A phenylalanine on a loop of the target, a DUF3859 domain-containing protein from Paracoccaceae, lay at the centre of the site occupied by a 65-residue minibinder. Nothing was measured in the lab: every structure and every effect on binding described here was computed.

Target sequence: MSPILRLALAFCLAAPAALADPAAPALSPGIRLVDYGIYCETESVGTTPAPETSLGYIDTLPGVPQMIYRQQTIPARLGTSFGVVIEADRPIPGVRIETWKPGAARAETWYDDIFADTPQMRGFAFDYPEEIILGTWRMEAWEGDTMLYSVEFEVQPAEKLPGISSDCNLMS

Starting binder sequence: MIKAKIKWYFSKDGKEIPGIKISFERIDEKELEKLLKNFIEIAKLLAKKGYTLKELELEIEFEEE

The two are predicted to dock like this:
């Protein structure tokens, strides 16, 4: 037995499964993923109480942003914003919106309505260093026990994504 | 061009449930009509479940640019 074979076995046992590509988005019938990825955060026009989130509130944006990079891999950099633009065939009241951070025992949760044939944004912004957590993030929406969508994002060290600029001064 | 901001709360059995807050800029009248129709349908669905509209805040600005 060569030393190479023993190293290969140890390497297989230590394979970094956490660095795999994000899963493809899962969508229920009548739910569309209009866009997704990295966007430039705009100034908030208000807040909504969300006691089951880390800030206790969520920001209301002035509209649906245009994604500057349509991808599920996210650089771990302050000022990075990412998320999904969702559209449904029907109005759905009281949807549970969940954000699963890497390693969390429970989702950050708030409630929202989904409007028929109306693009709506759900996102997260790295505004503080403690919000930047490497690994798999999952953005989900539920109508009771029925999943409406589930979208994964992989937050990676920024040096692994050298083509991604966070220069948002050009957005208007 | 229209800016619209809609915020509401629904309640059931005396307890308030946080409502949706919608804010749109630079939309036309047809888009505003669609938003209002959606709100009415949401309210009807919630009424069937015993919810009552508690508060409605509606701000609409018409802009010429």
């Amino acid at each position: 037995m060569s030393p190479i074979l023993r190293l290969a076995l140890a390497f297989c046992l230590a394979a970094p499964a956490a660095l795999a590509d994000p899963a493809a988005p899962a969508l229920s019938p009548g739910i569309r993923l209009v866009d997704y990825g990295i966007y430039c955060e705009t100034e908030s026009v208000g807040t909504t109480p969300a006691p089951e989130t880390s800030l206790g509130y969520i920001d209301t944006l002035p509209g649906v942003p245009q994604m500057i990079y349509r991808q599920q891999t996210i650089p771990a950099r302050l000022g990075t914003s990412f998320g999904v633009v969702i559209e449904a065939d029907r109005p759905i009241p009281g949807v549970r919106i969940e954000t699963w951070k890497p390693g969390a025992a429970r989702a950050e949760t708030w409630y929202d309505d989904i409007f028929a044939d109306t693009p709506q944004m759900r996102g997260f912004a790295f505004d503080y260093p403690e919000e930047i957590i490497l690994g798999t993030w999952r953005m989900e929406a539920w109508e009771g026990d029925t999943m409406l969508y589930s979208v994964e994002f992989e937050v990676q060290p920024a040096e692994k994504l050298p083509g991604i600029s966070s220069d948002c001064n050009l957005m208007s | 061009m229209i800016k619209a901001k809609i915020k509401w709360y629904f309640s059931k059995d005396g307890k308030e449930i946080p409502g949706i807050k919608i804010s749109f800029e630079r939309i036309d009248e047809k888009e505003l009509e669609k938003l209002l129709k959606n709100f009415i349908e949401i309210a009807k669905l919630l009424a069937k479940k015993g919810y009552t509209l508690k508060e409605l805040e509606l701000e609409i600005e018409f802009e010429e640019e």

That residue, target Phe115, was surrounded by binder Trp8 on the first strand, Ile22 on the second, and Leu35, Asn38 and Ile42 on the helix. Each design was made from the best design so far. Below, target residues are labelled as such, and all others belong to the binder.

The first design combined p.Trp8Tyr and p.Ile22Leu; relative to the starting binder, predicted binding improved. Tyr8 kept the tryptophan's hydrogen bond to target Asp113 and contact with target Phe115, and also rested against the aspartate. Leu22 stayed on target Phe115 and reached target Gln120. Either substitution may have improved the fit, and both were carried forward.

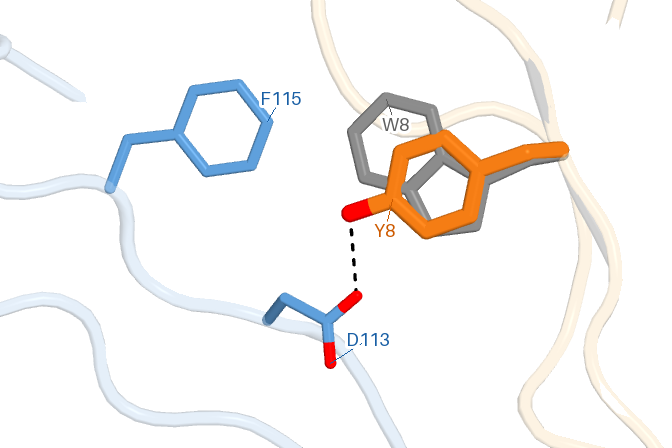
The p.Trp8Tyr substitution beside target Asp113 and Phe115, with the old binder overlaid on the new pose, the old side chain gray, the new one orange and target residues blue. Here and below, any dashes link polar atoms that lie close in one sampled model; the text follows the consensus of the predictions, so the two can differ.

The loop substitution p.Gly19Gln was flagged as a predicted affinity gain. Glycine had made no lasting contact, and glutamine only grazed target Thr48, which explained little. Replacing a flexible glycine may have steadied the loop. Gln19 was kept.

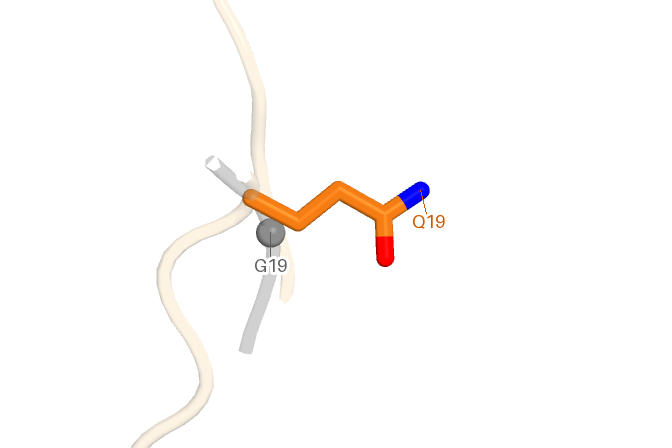
The p.Gly19Gln substitution, old binder overlaid on the new pose, with no target residue near enough to draw.

It seemed that p.Phe24Asn and p.Glu25Leu, placed together in the second strand, were highly unfavorable to modelled binding. Position 24 moved from target Thr118 to target Pro62, while Leu25 only skimmed target Pro62 and Gly63 where glutamate had sat against the proline. That looser contact may have contributed, but the two effects could not be separated. Neither substitution was kept.

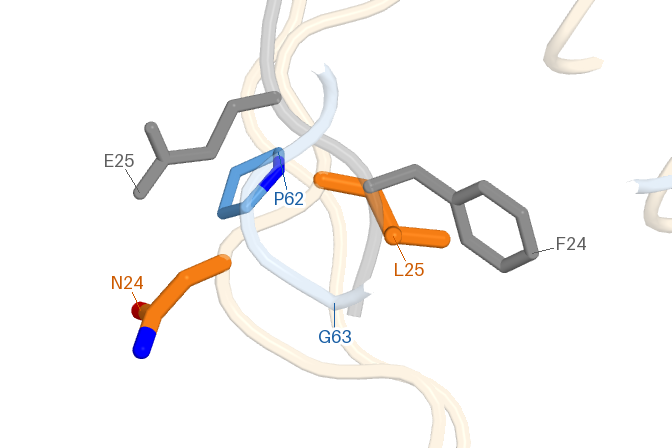
The p.Phe24Asn and p.Glu25Leu substitutions near target Pro62 and Gly63, old binder overlaid on the new pose.

In predicted binding, the p.Phe24Gln design was improved. Phenylalanine had leaned on target Thr118, whereas glutamine lightly brushed target Pro62 and Thr118. The contacts did not account for the gain, though a polar side chain may have suited this edge of the interface better than an aromatic ring. Gln24 was carried forward.

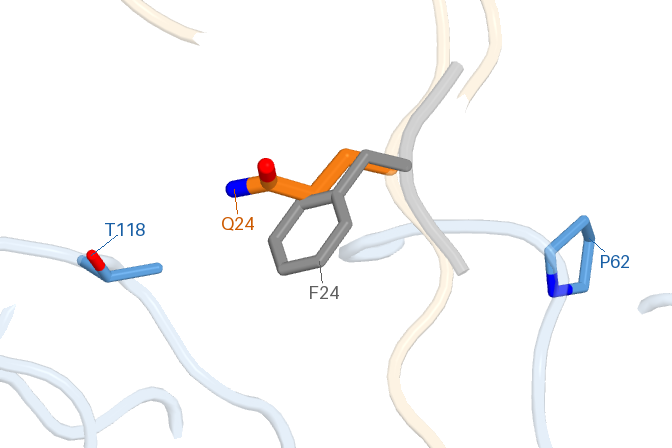
The p.Phe24Gln substitution with target Pro62 and Thr118.

The next design carried p.Gln19Arg, p.Leu22Phe and p.Leu46Glu; against the best design so far, computed binding deteriorated. Arg19 formed a salt bridge with target Asp113, but Glu46 on the helix brought a like charge near that same aspartate. Phe22 left target Phe115 for target Thr118 and Gln120, and Tyr8, Pro18 and Ile20 also lost contacts. Repulsion and poorer cover of the target ring plausibly outweighed the bridge, and the set was dropped.

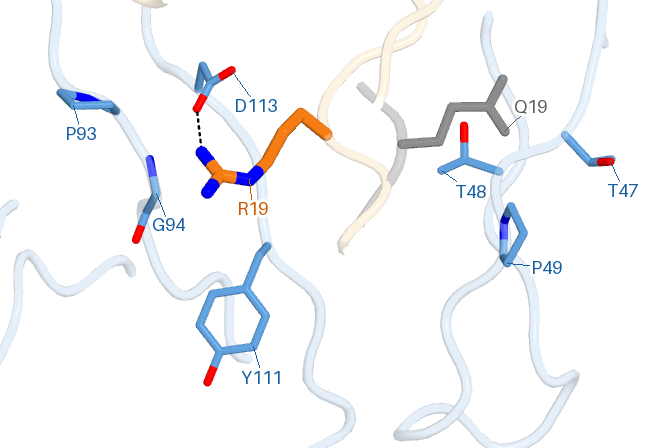
The p.Gln19Arg substitution among target residues including Thr48, Pro49 and Asp113.

On the helix, p.Leu35Ile registered as a predicted affinity loss. Leucine had lain against target Phe115, which isoleucine hardly reached. The two are the same size, but isoleucine branches nearer the backbone, so shape apparently mattered as well as hydrophobicity. Leu35 stayed.

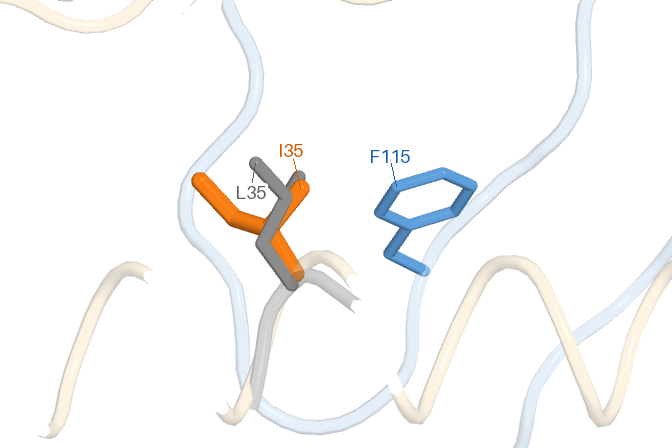
The p.Leu35Ile substitution beside target Phe115.

Placed in the best design so far, p.Glu25Tyr appeared strongly unfavorable to computed binding. Glutamate had rested on target Pro62, while tyrosine found no consistent partner. The bulky ring may have been unable to take the glutamate's place beside that loop, and it was discarded.

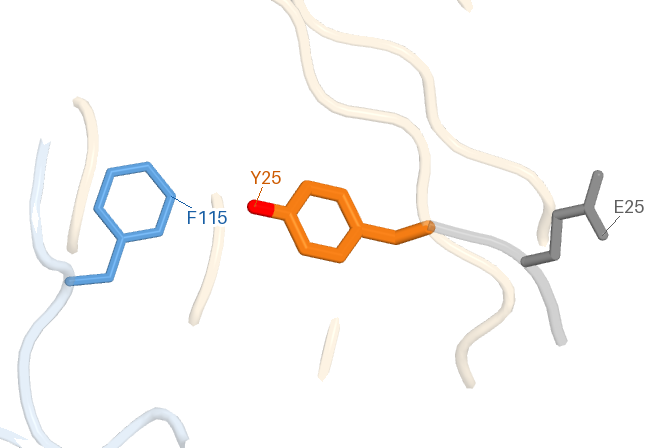
The p.Glu25Tyr substitution with target Phe115, old binder overlaid on the new pose.

As for modelled binding, the p.Phe39Trp design was severely impaired. Phe39 on the helix had only just reached target Phe115. Tryptophan made fuller contact, but Ile20 came away from target Asp113. The larger ring may have displaced its neighbours, gaining a local contact at the expense of the overall fit. Phe39 was retained.

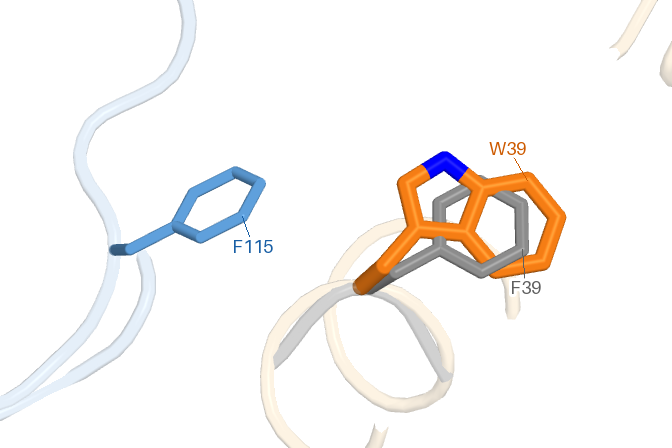
The p.Phe39Trp substitution beside target Phe115.

Another design paired p.Tyr8Met with p.Leu45Val; predicted binding deteriorated sharply. Methionine, lacking the ring and hydroxyl, lost both the hydrogen bond to target Asp113 and the contact with target Phe115. On the helix, the shorter Val45 kept target Pro93 but gave up target Pro91. Phe39 closed in on target Phe115, while Pro18, Ile20 and Lys21 lost contacts. Removing the tyrosine was a likely cause, though not an isolated one. Neither substitution was kept.

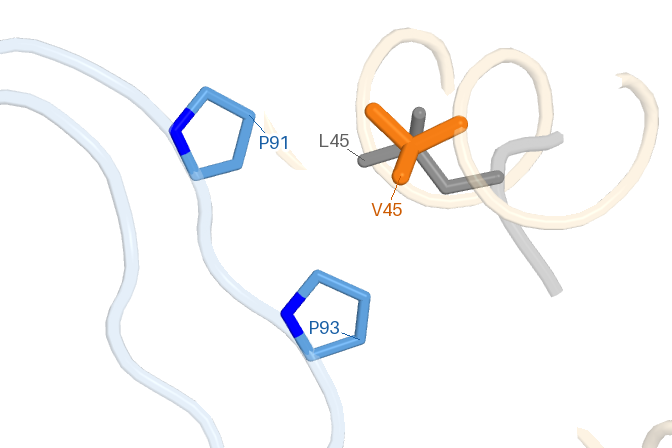
The p.Leu45Val substitution with target Pro91 and Pro93.

The substitution p.Glu25Pro was flagged as an expected loss of affinity. Proline preserved the contact with target Pro62 and added target Gly63, so the contacts did not explain the result. Its constrained backbone and missing amide hydrogen may have suited the second strand poorly. Glu25 remained.

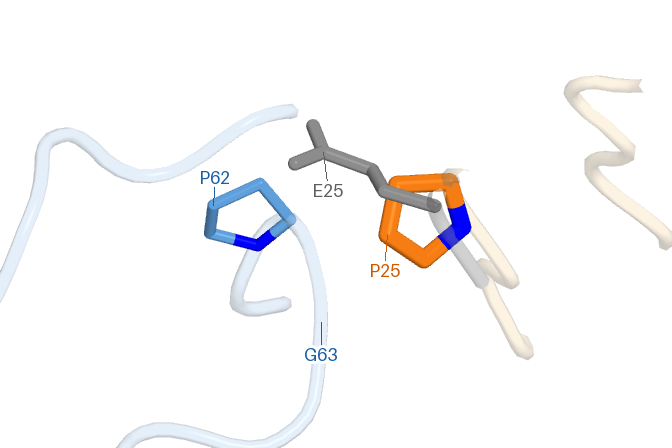
The p.Glu25Pro substitution with target Pro62 and Gly63.

Together, p.Ser23Asp, p.Lys34Arg and p.Leu35Pro seemed very unfavorable to predicted binding. Ser23 on the second strand had touched target Pro62, Lys34 on the helix had hydrogen-bonded to the backbone of target Asp117, and Leu35 had met target Phe115. The new binder could not be placed reliably, leaving its contacts unknown. A helix-breaking proline was a plausible cause, and all three were dropped.

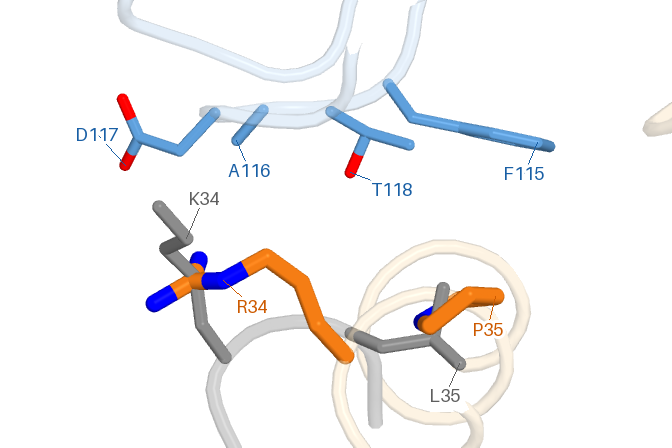
The p.Lys34Arg and p.Leu35Pro substitutions with target Phe115, Ala116, Asp117 and Thr118.

In computed binding, the p.Pro18Arg design was greatly impaired. The loop proline had lain against target Tyr111, and arginine exchanged this for a salt bridge with target Asp113. The charge pair apparently did not make up for the proline's contact or its restraint on the loop. Pro18 stayed.

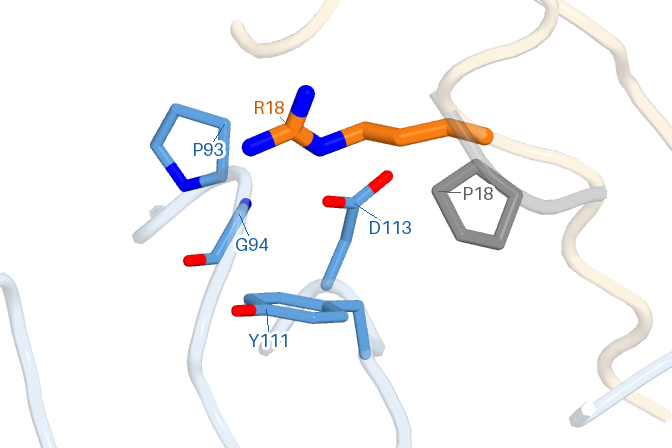
The p.Pro18Arg substitution with target Pro93, Gly94, Tyr111 and Asp113.

The following design brought in p.Arg26Gly, p.Asn38Ser and p.Leu46Lys; relative to the best design so far, modelled binding improved. Position 26, on the second strand, had no regular partner before or after. Ser38 kept the asparagine's contact with target Phe115 and its hydrogen bond to the backbone of target Ala116. Lys46 stayed against target Pro93 and added a salt bridge with target Asp113, an appealing explanation that no design tested alone.

Elsewhere, Lys5 met target Val45, Leu22 met target Gln120, and Gln24 hydrogen-bonded to the backbone of target Pro119, while Pro18, Ile20 and Lys34 gave up contacts. All three substitutions were carried forward.

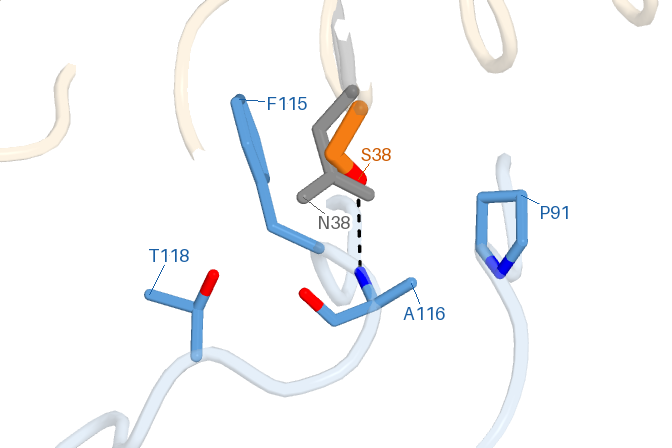
The p.Asn38Ser substitution with target Pro91, Phe115, Ala116 and Thr118.

The substitution p.Phe62Lys registered as about neutral for predicted affinity. Neither side chain engaged the target from this position on the third strand, which probably explained why so large a chemical change mattered so little. It was not adopted.

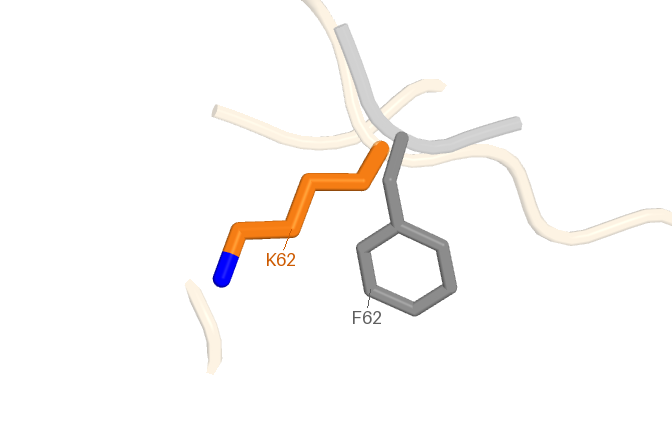
The p.Phe62Lys substitution, with no target residue near enough to draw.

It seemed that p.Lys21Ile, in the second strand, was favorable to computed binding. Lysine had touched target Thr47 and hydrogen-bonded to its backbone. Isoleucine lay across target Gly46, Thr47 and Thr60, while Gln19 gained hydrogen bonds to target Thr47 and Thr48, and Pro18 settled on target Pro49. A branched, strand-favoring side chain may have seated this whole stretch better. Ile21 was kept.

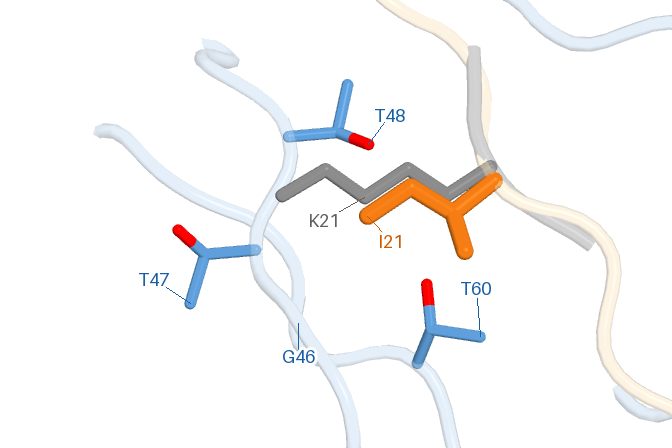
The p.Lys21Ile substitution with target Gly46, Thr47, Thr48 and Thr60.

For the design with p.Ile6Trp, p.Ser38Leu and p.Ile42Asp, predicted binding was badly impaired. Ile6 on the first strand had grazed target Phe115, Ser38 had bonded to the backbone of target Ala116, and Ile42 had contacted target Pro91, Asp113 and Phe115. No trustworthy arrangement of the new complex emerged. Crowding around the target ring and a buried negative charge were both possible reasons, and the set was discarded.

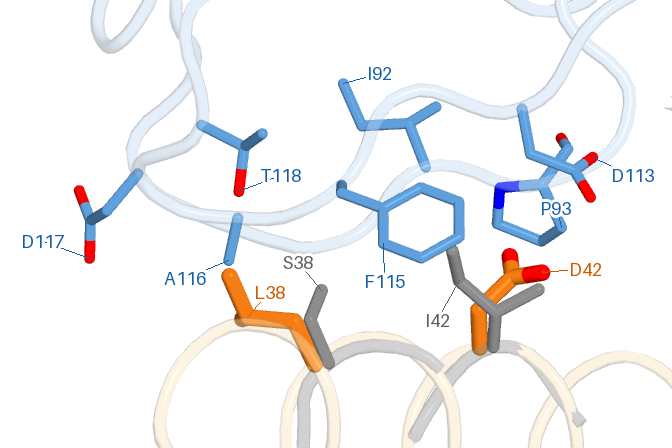
The p.Ile42Asp and p.Ser38Leu substitutions overlaid on the earlier design's pose, near target residues including Asp113, Phe115 and Ala116.

Next came p.Glu25Ala, p.Glu41Asp and p.Ile42Glu; against the best design so far, expected binding deteriorated steeply. Glu25 had met target Pro62, Glu41 on the helix had met target Pro91, and Ile42 had sat among target Pro91, Asp113 and Phe115. The binder's position was again too uncertain to read. An acid at position 42 was common to this design and the previous one, which suggested a cause without proving it. None was kept.

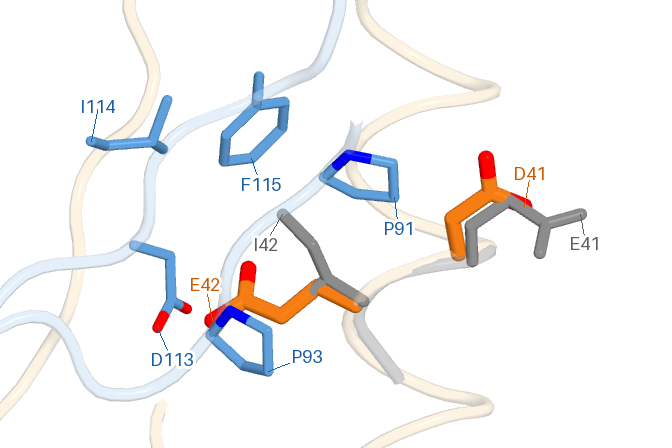
The p.Ile42Glu and p.Glu41Asp substitutions overlaid on the earlier design's pose, near target residues including Pro91, Asp113 and Phe115.

The combination of p.Lys5Trp, p.Ile20Arg and p.Ser23Tyr was flagged as a predicted affinity loss. On the first strand, Trp5 lost the lysine's contact and hydrogen bond with target Val45. On the second, Arg20 added a salt bridge with target Asp112 and a bond to the backbone of target Tyr111, while Tyr23 touched target Pro62 and Gly63 without the serine's hydrogen bond. Gln19 also lost its bond to target Thr47, and Glu25 left target Pro62. These losses may have outweighed the arginine's gains, and the set was dropped.

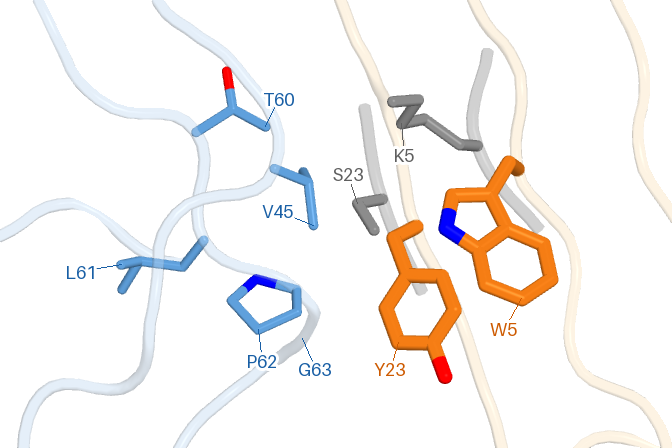
The p.Ser23Tyr and p.Lys5Trp substitutions with target Val45, Thr60, Leu61, Pro62 and Gly63.

The best design overall carried p.Trp8Tyr, p.Gly19Gln, p.Lys21Ile, p.Ile22Leu, p.Phe24Gln, p.Arg26Gly, p.Asn38Ser and p.Leu46Lys. Its predicted binding was far better than that of the starting binder, and its interface was modelled with confidence.

Final binder sequence: MIKAKIKYYFSKDGKEIPQIILSQEGIDEKELEKLLKSFIEIAKLKAKKGYTLKELELEIEFEEE

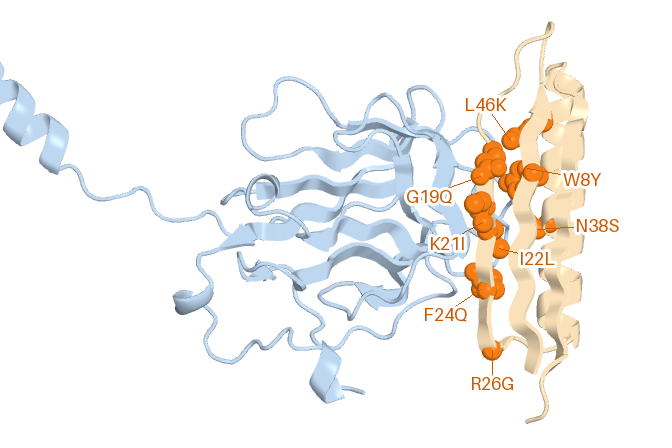
The whole final complex, with the target pale blue, the binder pale orange and side chains that differ from the start as orange spheres.

The predictions favored a closely fitted, mostly hydrophobic cradle for target Phe115, built from Tyr8, Leu22, Leu35, Phe39 and Ile42, with a small polar residue at 38 bonding to the backbone of target Ala116. In the best design, target Asp113 received a hydrogen bond from Tyr8 and a positive charge from Lys46, while Glu41 and Leu45 covered target Pro91 and Pro93. Along the loop and second strand, the predictions favored proline at 18, glutamine at 19 and isoleucine at 21 against target residues 46 to 49, then polar Ser23, Gln24 and Glu25 around target Pro62. Lys5 added a bond to the backbone of target Val45.

The predictions disfavored isoleucine at 35, extra bulk at 39 and every replacement tried for Glu25. On the weaker evidence of combined substitutions, they also argued against acids at 42 or 46, proline within the helix, and loss of the hydrogen-bonding ring at 8. A new salt bridge was no guarantee, since arginines at 18, 19 and 20 each formed one in a design predicted to bind less well.